Researcher: How does a nanobody grip a mostly helical surface where charged side chains lie beside hydrophobic ones? That is the problem posed by this site on an ACB domain-containing protein from Apocrita.

The target sequence is: MSLDQEFEQAAEYLKSLTKRPSKDEFLELYALFKQATIGDVNTDCPALFDLKGQAKWSRWNSKKGISKDKAKESYIAYTMGLLATYK

The starting nanobody is: EVQLVESGGGLVQPGGSLRLSCAASDYLFSRTPLGWYRQAPGKGREFVAAISRSAVPVYADSVKGRFTISRDNSKNTVYLQMNSLRAEDTAVYYCAALEFPDKVKFYWGQGTQVTVSS

The two are predicted to dock like this:
């Protein structure tokens, strides 16, 4: 099984969660997913009035320097915690 | 053969430190993320930390800044360094592995008791 296939499977299993992750858990999943698929943040920080956009951008920016493959591995490992918590 | 064996539990005072070890079989160590869960009496199992095959850690919010997960590839071992321990950290700590891709499959060790008490 390839790393890409494992990453895709983890994302698919997270869709089956019956309970919503916390805001912080959502931001972490979002940031790891963006780092895994795009890499380092490639957009400007959103305007100050866009609080949700700033939170997402900041969490993604905090992953800067992590390779796509390492971000995929981290996403899979983070899924480990969430599946045990919310399954 | 698939195996996870924890060690290093014990009794410590609040504010103290303890290092847990998890020896894993070659199969699990090389192919899956490894991590730590804990279970206090009368409570459900709680995620503590996990580490990817390339040593990228993730932590539960409750332990960030106090616990450090690491791996030693030469010994097929994952460690949990627990600092600034509190009474609420008292639990049986389990090493776990999560295998994809066909099914979500957890492998569990036997557990090691950590008790934080004066």
């Amino acid at each position: 099984m390839s790393l890409d296939q494992e990453f895709e499977q983890a994302a698919e299993y997270l869709k089956s969660l019956t309970k919503r992750p916390s805001k912080d858990e959502f931001l972490e999943l979002y940031a790891l997913f963006k780092q895994a698929t795009i890499g380092d943040v490639n957009t400007d920080c959103p305007a100050l009035f866009d609080l949700k956009g700033q939170a997402k951008w900041s969490r993604w920016n905090s992953k800067k320097g992590i390779s796509k493959d390492k971000a995929k591995e981290s996403y899979i490992a983070y899924t480990m915690g969430l599946l045990a918590t919310y399954k | 053969e698939v195996q996870l064996v924890e060690s290093g539990g014990g009794l410590v005072q609040p504010g103290g430190s303890l290092r847990l070890s998890c020896a894993a079989s070659d199969y699990l160590f090389s192919r899956t993320p490894l991590g730590w869960y804990r279970q206090a009496p009368g409570k459900g199992r709680e995620f503590v930390a996990a580490i990817s095959r390339s040593a990228v850690p993730v932590y539960a919010d409750s332990v960030k800044g106090r616990f450090t997960i690491s791996r030693d590839n030469s010994k097929n071992t994952v460690y949990l360094q627990m600092n600034s321990l509190r009474a609420e950290d008292t639990a049986v700590y389990y090493c776990a592995a999560l295998e994809f891709p066909d099914k979500v499959k957890f492998y569990w060790g036997q557990g090691t008791q950590v008790t934080v008490s004066s």

Modeller: The structures and binding effects here may be plausible, but all are predicted rather than measured. Numbering is sequential along each chain, with no antibody scheme. Initially, the binder's CDR2 meets target E6, K70 and E73, while CDR3 lies against target Y13 and M80. Each step is compared with the reference, the best design so far.

Researcher: Is the L34M, P101I variant a poorer binder than the start?

Modeller: Yes, it is predicted to be poorer. Binder L34 only grazes target M80, while P101 rests on target M1 and hydrogen-bonds through its backbone to Y13. The variant has no reliable pose to show which replacement matters.

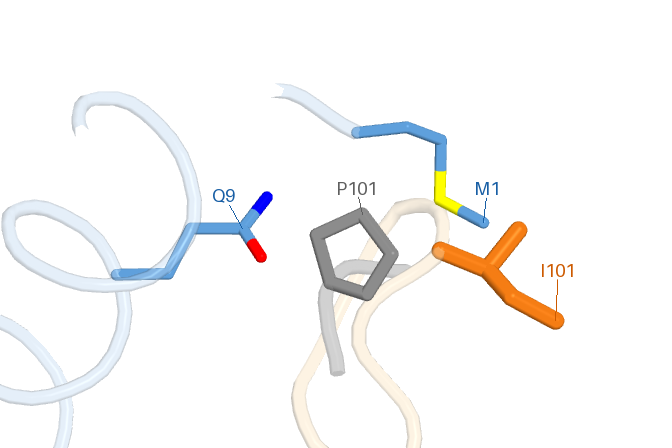
P101I near target M1 and Q9, with the old side chain gray, the new one orange and target residues blue. These views use one predicted model apiece and draw its polar contacts as dashes; the text goes by what most predictions agree on, which may be fewer bonds.

Researcher: Would I regret ordering S54K with F100L?

Modeller: Probably; predicted binding gets worse. Binder S54 hydrogen-bonds to target E73, and F100 sits against target A10, Y13 and I76. Disturbing either could hurt, but the new contacts are uncertain.

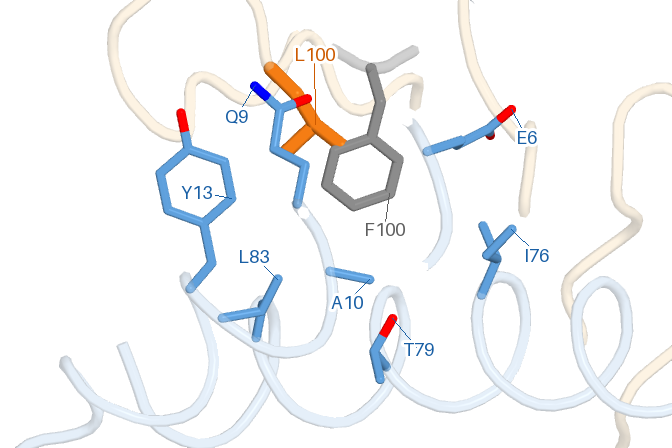
F100L with target residues including A10, Y13 and I76.

Researcher: Is S54K alone tolerated without loss of affinity?

Modeller: No, computed affinity drops. Serine bonds to target E73 through both side chain and backbone. Lysine could in principle pair with that glutamate, but no dependable pose supports this.

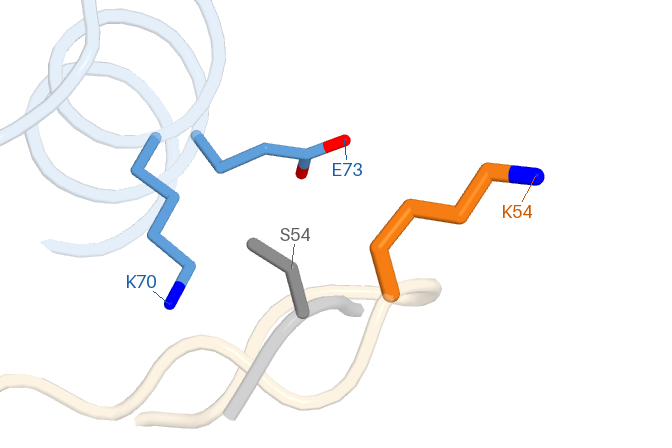
S54K beside target K70 and E73.

Researcher: Does R53K with F100L make a poorer binder?

Modeller: Yes, in the predictions. Binder R53 forms a salt bridge with target E6. Lysine keeps the charge but has fewer ways to hydrogen-bond, and leucine lacks F100's ring. With the pose unresolved, neither can be singled out.

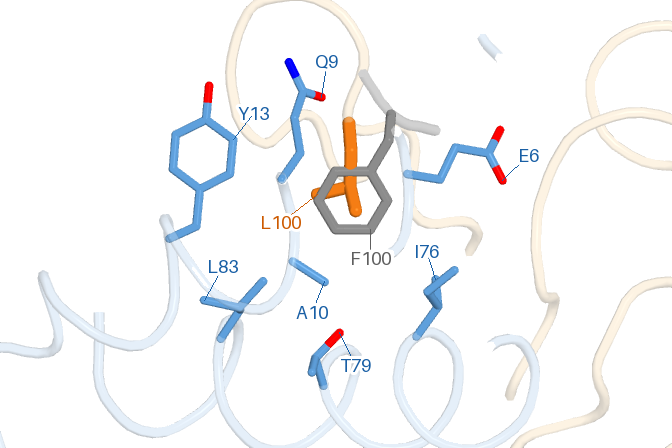
F100L amid target E6, Q9, Y13 and I76.

Researcher: Is S54R with L98M an order I'd regret?

Modeller: No, it improves predicted binding and becomes the reference. Arginine trades serine's hydrogen bonds to target E73 for a salt bridge. Methionine keeps leucine's contact with target M80 and also reaches Y13 and L83, although binder Y37 lets go of M80. Either replacement could drive the gain; given S54K, positive charge alone seems insufficient.

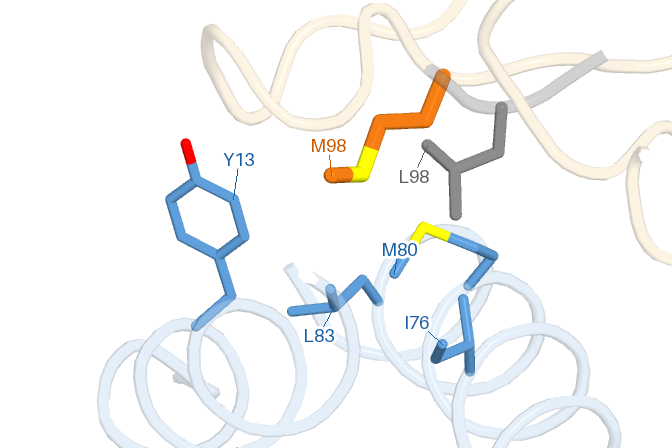
L98M among target Y13, I76, M80 and L83.

Researcher: Can this reference take R54A and F100R without losing affinity?

Modeller: No, modelled affinity falls sharply. Alanine cannot bridge to target E73, and arginine puts a charge where the binder's ring touched target Y13, I76 and M80. Both are plausible costs, though the variant cannot be placed with confidence.

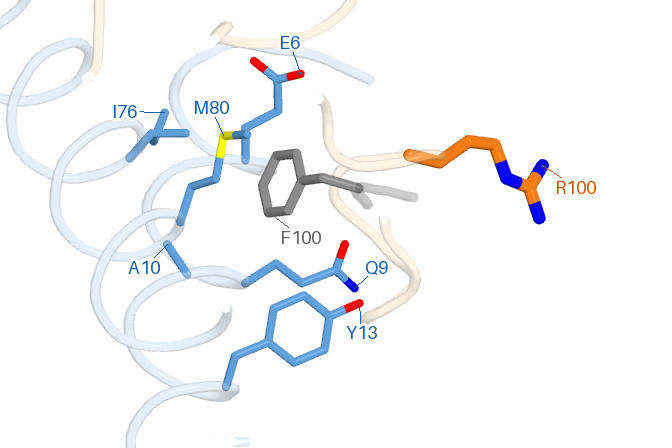
F100R with target E6, Y13, I76 and M80.

Researcher: Is the A50M variant a poorer binder than the reference?

Modeller: Yes, it is expected to bind less well. Binder A50 touches target A77. Methionine gives no trustworthy pose, so the contacts leave the loss unexplained.

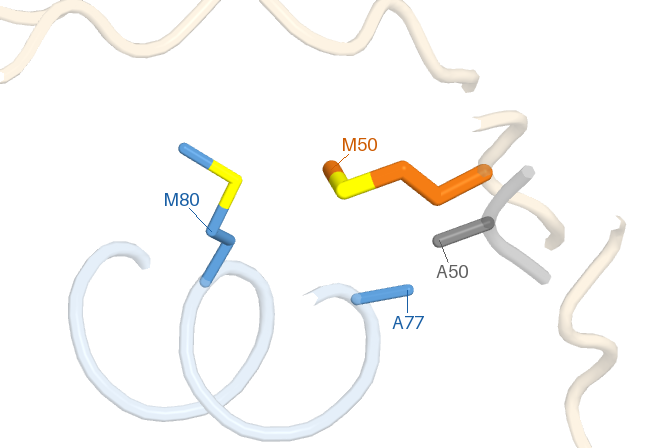
A50M near target A77 and M80.

Researcher: Would I regret A50L together with R54H?

Modeller: Probably; computed binding gets much worse, and the pose is uncertain. Leucine alters the side chain facing target A77, while histidine, usually neutral, is unlikely to preserve arginine's salt bridge to target E73.

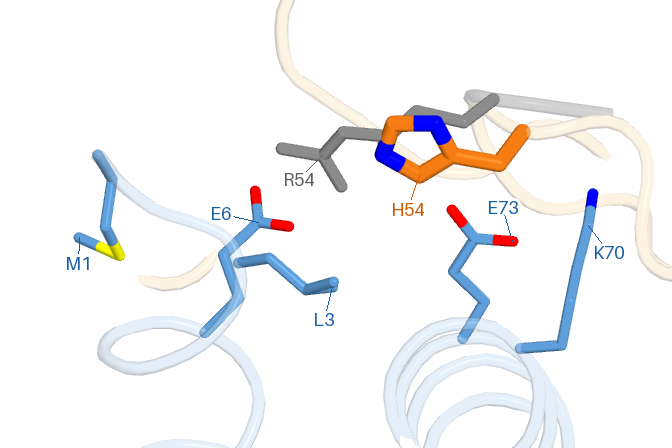
R54H near target L3, E6, K70 and E73.

Researcher: Are R53G and V56A tolerated without loss of affinity?

Modeller: No, a large loss is predicted. Glycine removes the side chain that pairs with target E6, and alanine shortens the one lying on target K70 and E73. CDR2 may lose its grip, but no clear arrangement emerges.

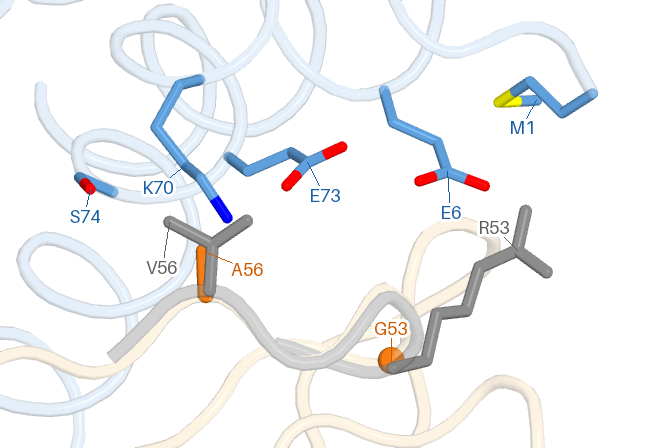
V56A and R53G with target E6, K70 and E73.

Researcher: Does L34M with P101S give a poorer binder?

Modeller: No, it is predicted to be better, and both carry forward. Binder M34 just brushes target M80, where leucine had no steady contact. Serine gives up proline's contact with target M1 but keeps the backbone bond to Y13. Binder Y37 and R53 gain hydrogen bonds to the backbones of target M80 and M1, respectively. Since L34M also accompanied P101I, a small polar residue may suit position 101, but the reference has changed too.

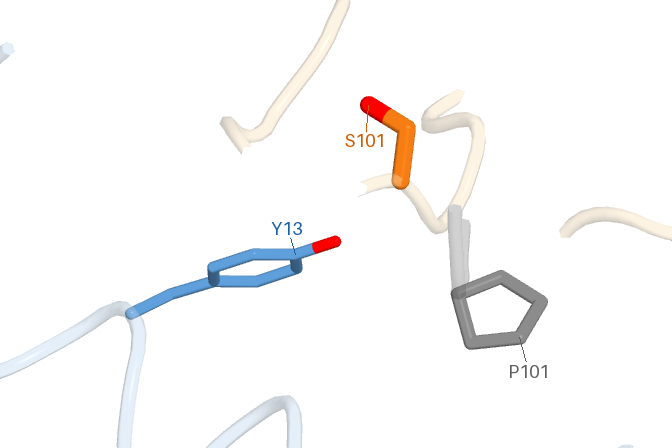
P101S beside target Y13, with the old binder laid onto the new pose.

Researcher: Would I regret ordering F100L by itself?

Modeller: Probably; modelled binding weakens. Phenylalanine touches target M1, E6, Q9 and Y13, whereas leucine reaches only E6 and Y13. The broad ring seems to span this surface better.

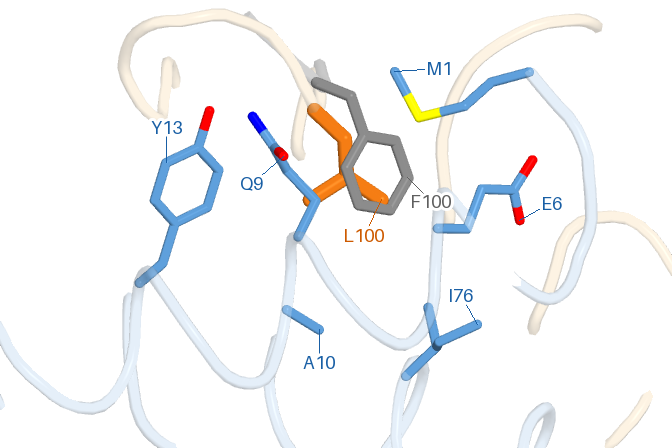
F100L with target M1, E6, Q9 and Y13.

Researcher: Is A50Y tolerated without loss of affinity?

Modeller: Yes, predicted affinity even improves, making this the reference. Tyrosine keeps alanine's contact with target A77 and adds I76. Binder P57 gains a backbone bond to target K70 and F100 reaches target M80, while binder P33 and Y37 lose contacts. Since methionine did worse here, the ring's shape may matter more than bulk.

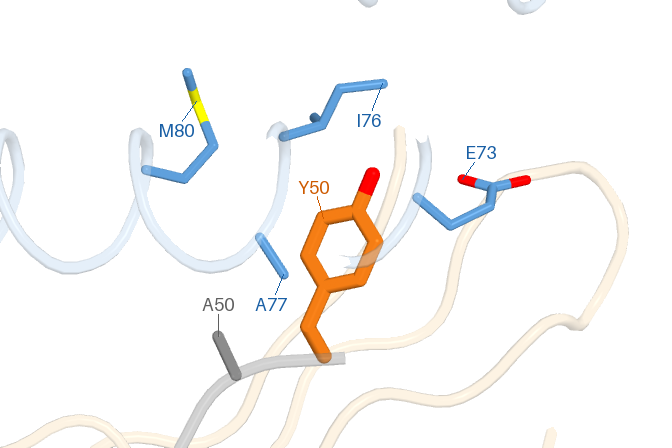
A50Y among target E73, I76, A77 and M80.

Researcher: Is the V58H variant a poorer binder?

Modeller: Yes, it is computed to be poorer. Histidine retains valine's contacts with target E73, S74 and A77 and adds hydrogen bonds to S74, while binder V104 leaves target M80. These contacts don't readily explain the loss; perhaps stripping water from histidine costs more than its bonds repay.

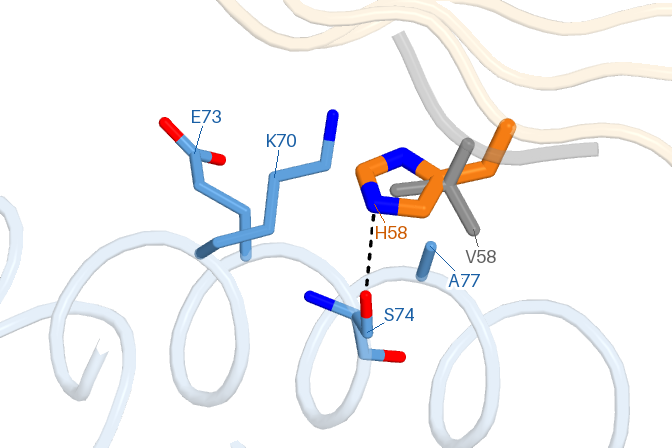
V58H beside target E73, S74 and A77.

Researcher: Is F100V something I'd regret, binding-wise?

Modeller: Probably; predicted binding is far worse. The ring spans target M1, E6, Y13, I76 and M80, and valine keeps only Y13. It appears too short to connect the helices.

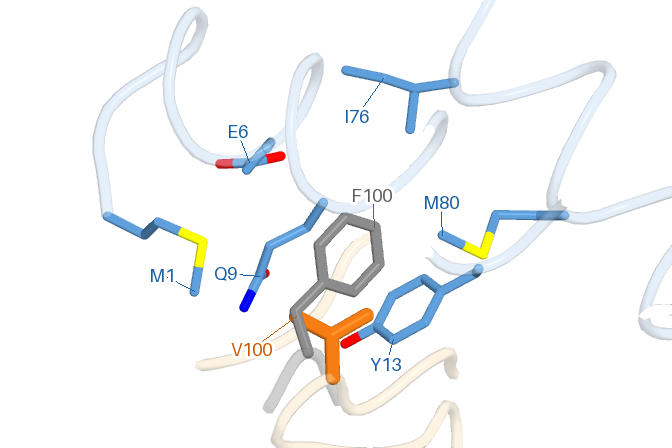
F100V with target M1, E6, Y13, I76 and M80.

Researcher: Does affinity hold up with F100L and F106L?

Modeller: No, expected affinity drops steeply. Binder L100 keeps only target E6, and S101 loses its backbone bond to target Y13. Binder L106 still meets target M80, L83 and A84, as phenylalanine did, but that doesn't show it is harmless.

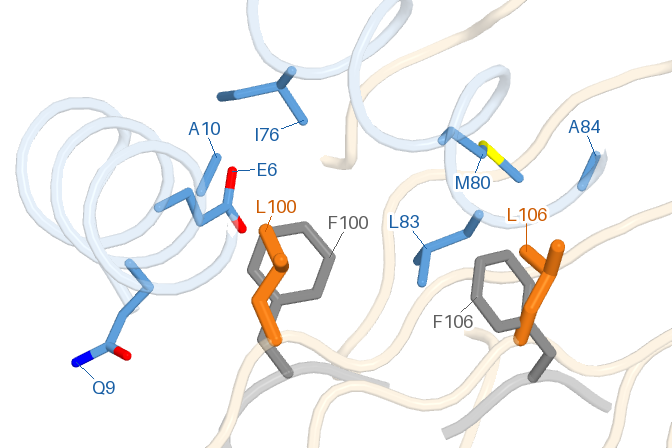
F100L and F106L with target E6, M80, L83 and A84.

Researcher: Do S101V and V104W make a poorer binder?

Modeller: Yes, a much poorer one as modelled. Position 101 loses its backbone bonds to target Q9 and Y13. Tryptophan adds target L83 to valine's contacts with Y13 and M80, but binder F100 loses target E6, Y13 and I76. Together the larger residues may displace the loop.

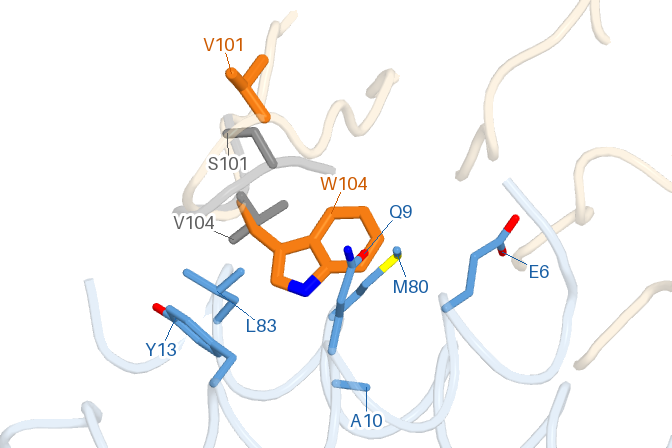
V104W and S101V near target Q9, Y13, M80 and L83.

Researcher: Would I regret ordering Y50R with R53G?

Modeller: Probably; computed binding suffers badly. The pair puts a charge by hydrophobic target I76 and A77 in place of tyrosine, and removes binder R53's bonds to target M1 and E6. Either may be responsible, and no convincing pose results.

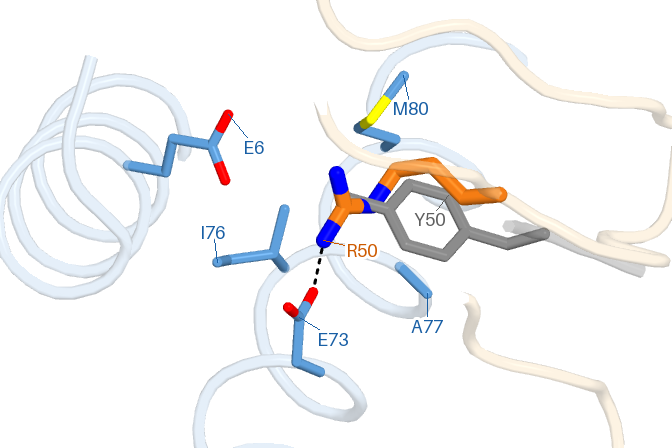
Y50R near target E73, I76, A77 and M80.

Researcher: Are P57M and F106Y tolerated?

Modeller: No, much predicted affinity is lost. Position 57 keeps its backbone bond to target K70. Tyrosine still touches target L83 and A84, but exchanges packing against M80 for hydrogen bonds to the M80 and A84 backbones. A hydroxyl may suit this patch poorly, or losing proline may loosen CDR2.

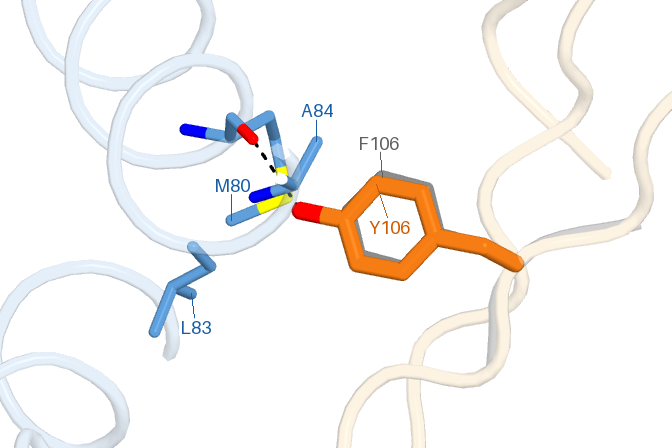
F106Y beside target M80, L83 and A84.

Researcher: Is the variant with only F106L a poorer binder?

Modeller: Yes, far poorer by prediction. Like phenylalanine, leucine touches target M80, L83 and A84. However, binder F100 loses target Y13 and M80, and binder V104 also loses M80, while binder Y37 and Y50 gain hydrogen bonds. The ring may help position the rest of CDR3.

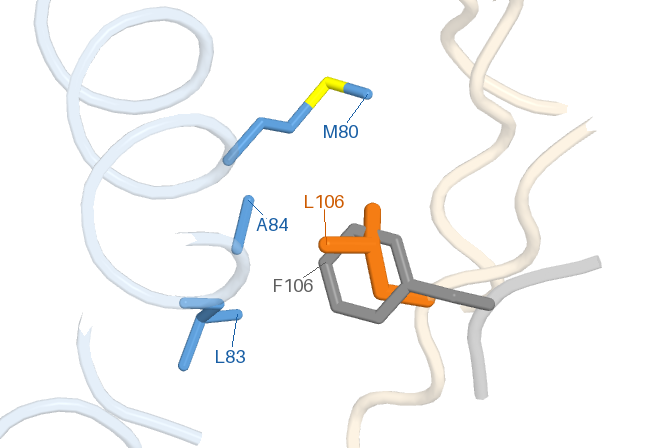
F106L beside target M80, L83 and A84.

Researcher: Which design is best overall?

Modeller: The one carrying L34M, A50Y, S54R, L98M and P101S. It is predicted to bind far better than the start, with a confidently modelled interface.

Its sequence is: EVQLVESGGGLVQPGGSLRLSCAASDYLFSRTPMGWYRQAPGKGREFVAYISRRAVPVYADSVKGRFTISRDNSKNTVYLQMNSLRAEDTAVYYCAAMEFSDKVKFYWGQGTQVTVSS

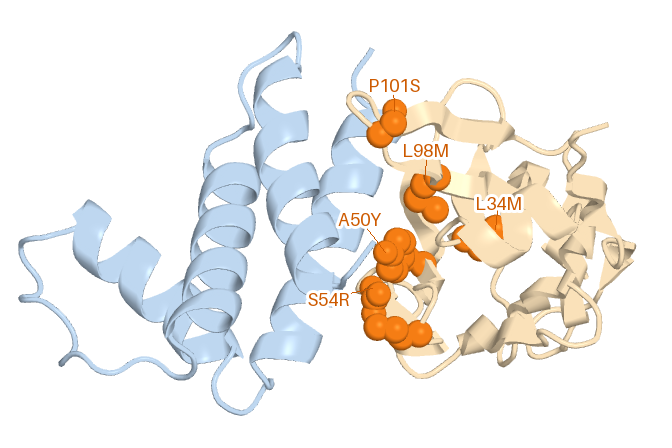
The final complex, with the target pale blue, the binder pale orange and side chains that differ from the start as orange spheres.

Researcher: So what does this target want from a binder?

Modeller: The predictions favor aromatic rings on its hydrophobic surface: binder Y50 on target I76 and A77, F100 across target Y13, I76 and M80, and F106 on target M80, L83 and A84. Single replacements support each. They also favor binder R53 and R54 facing the acidic patch of target E6 and E73, M98 against target M80, and a small S101 whose backbone bonds to target Q9 and Y13, though that evidence comes from paired replacements.

They argue against swapping either phenylalanine for a smaller aliphatic residue, against methionine at 50 or histidine at 58, and, less certainly, against removing the arginines or enlarging 101 and 104 together. Extra hydrogen bonds alone are a poor guide, since several variants gain them and are still predicted to bind worse.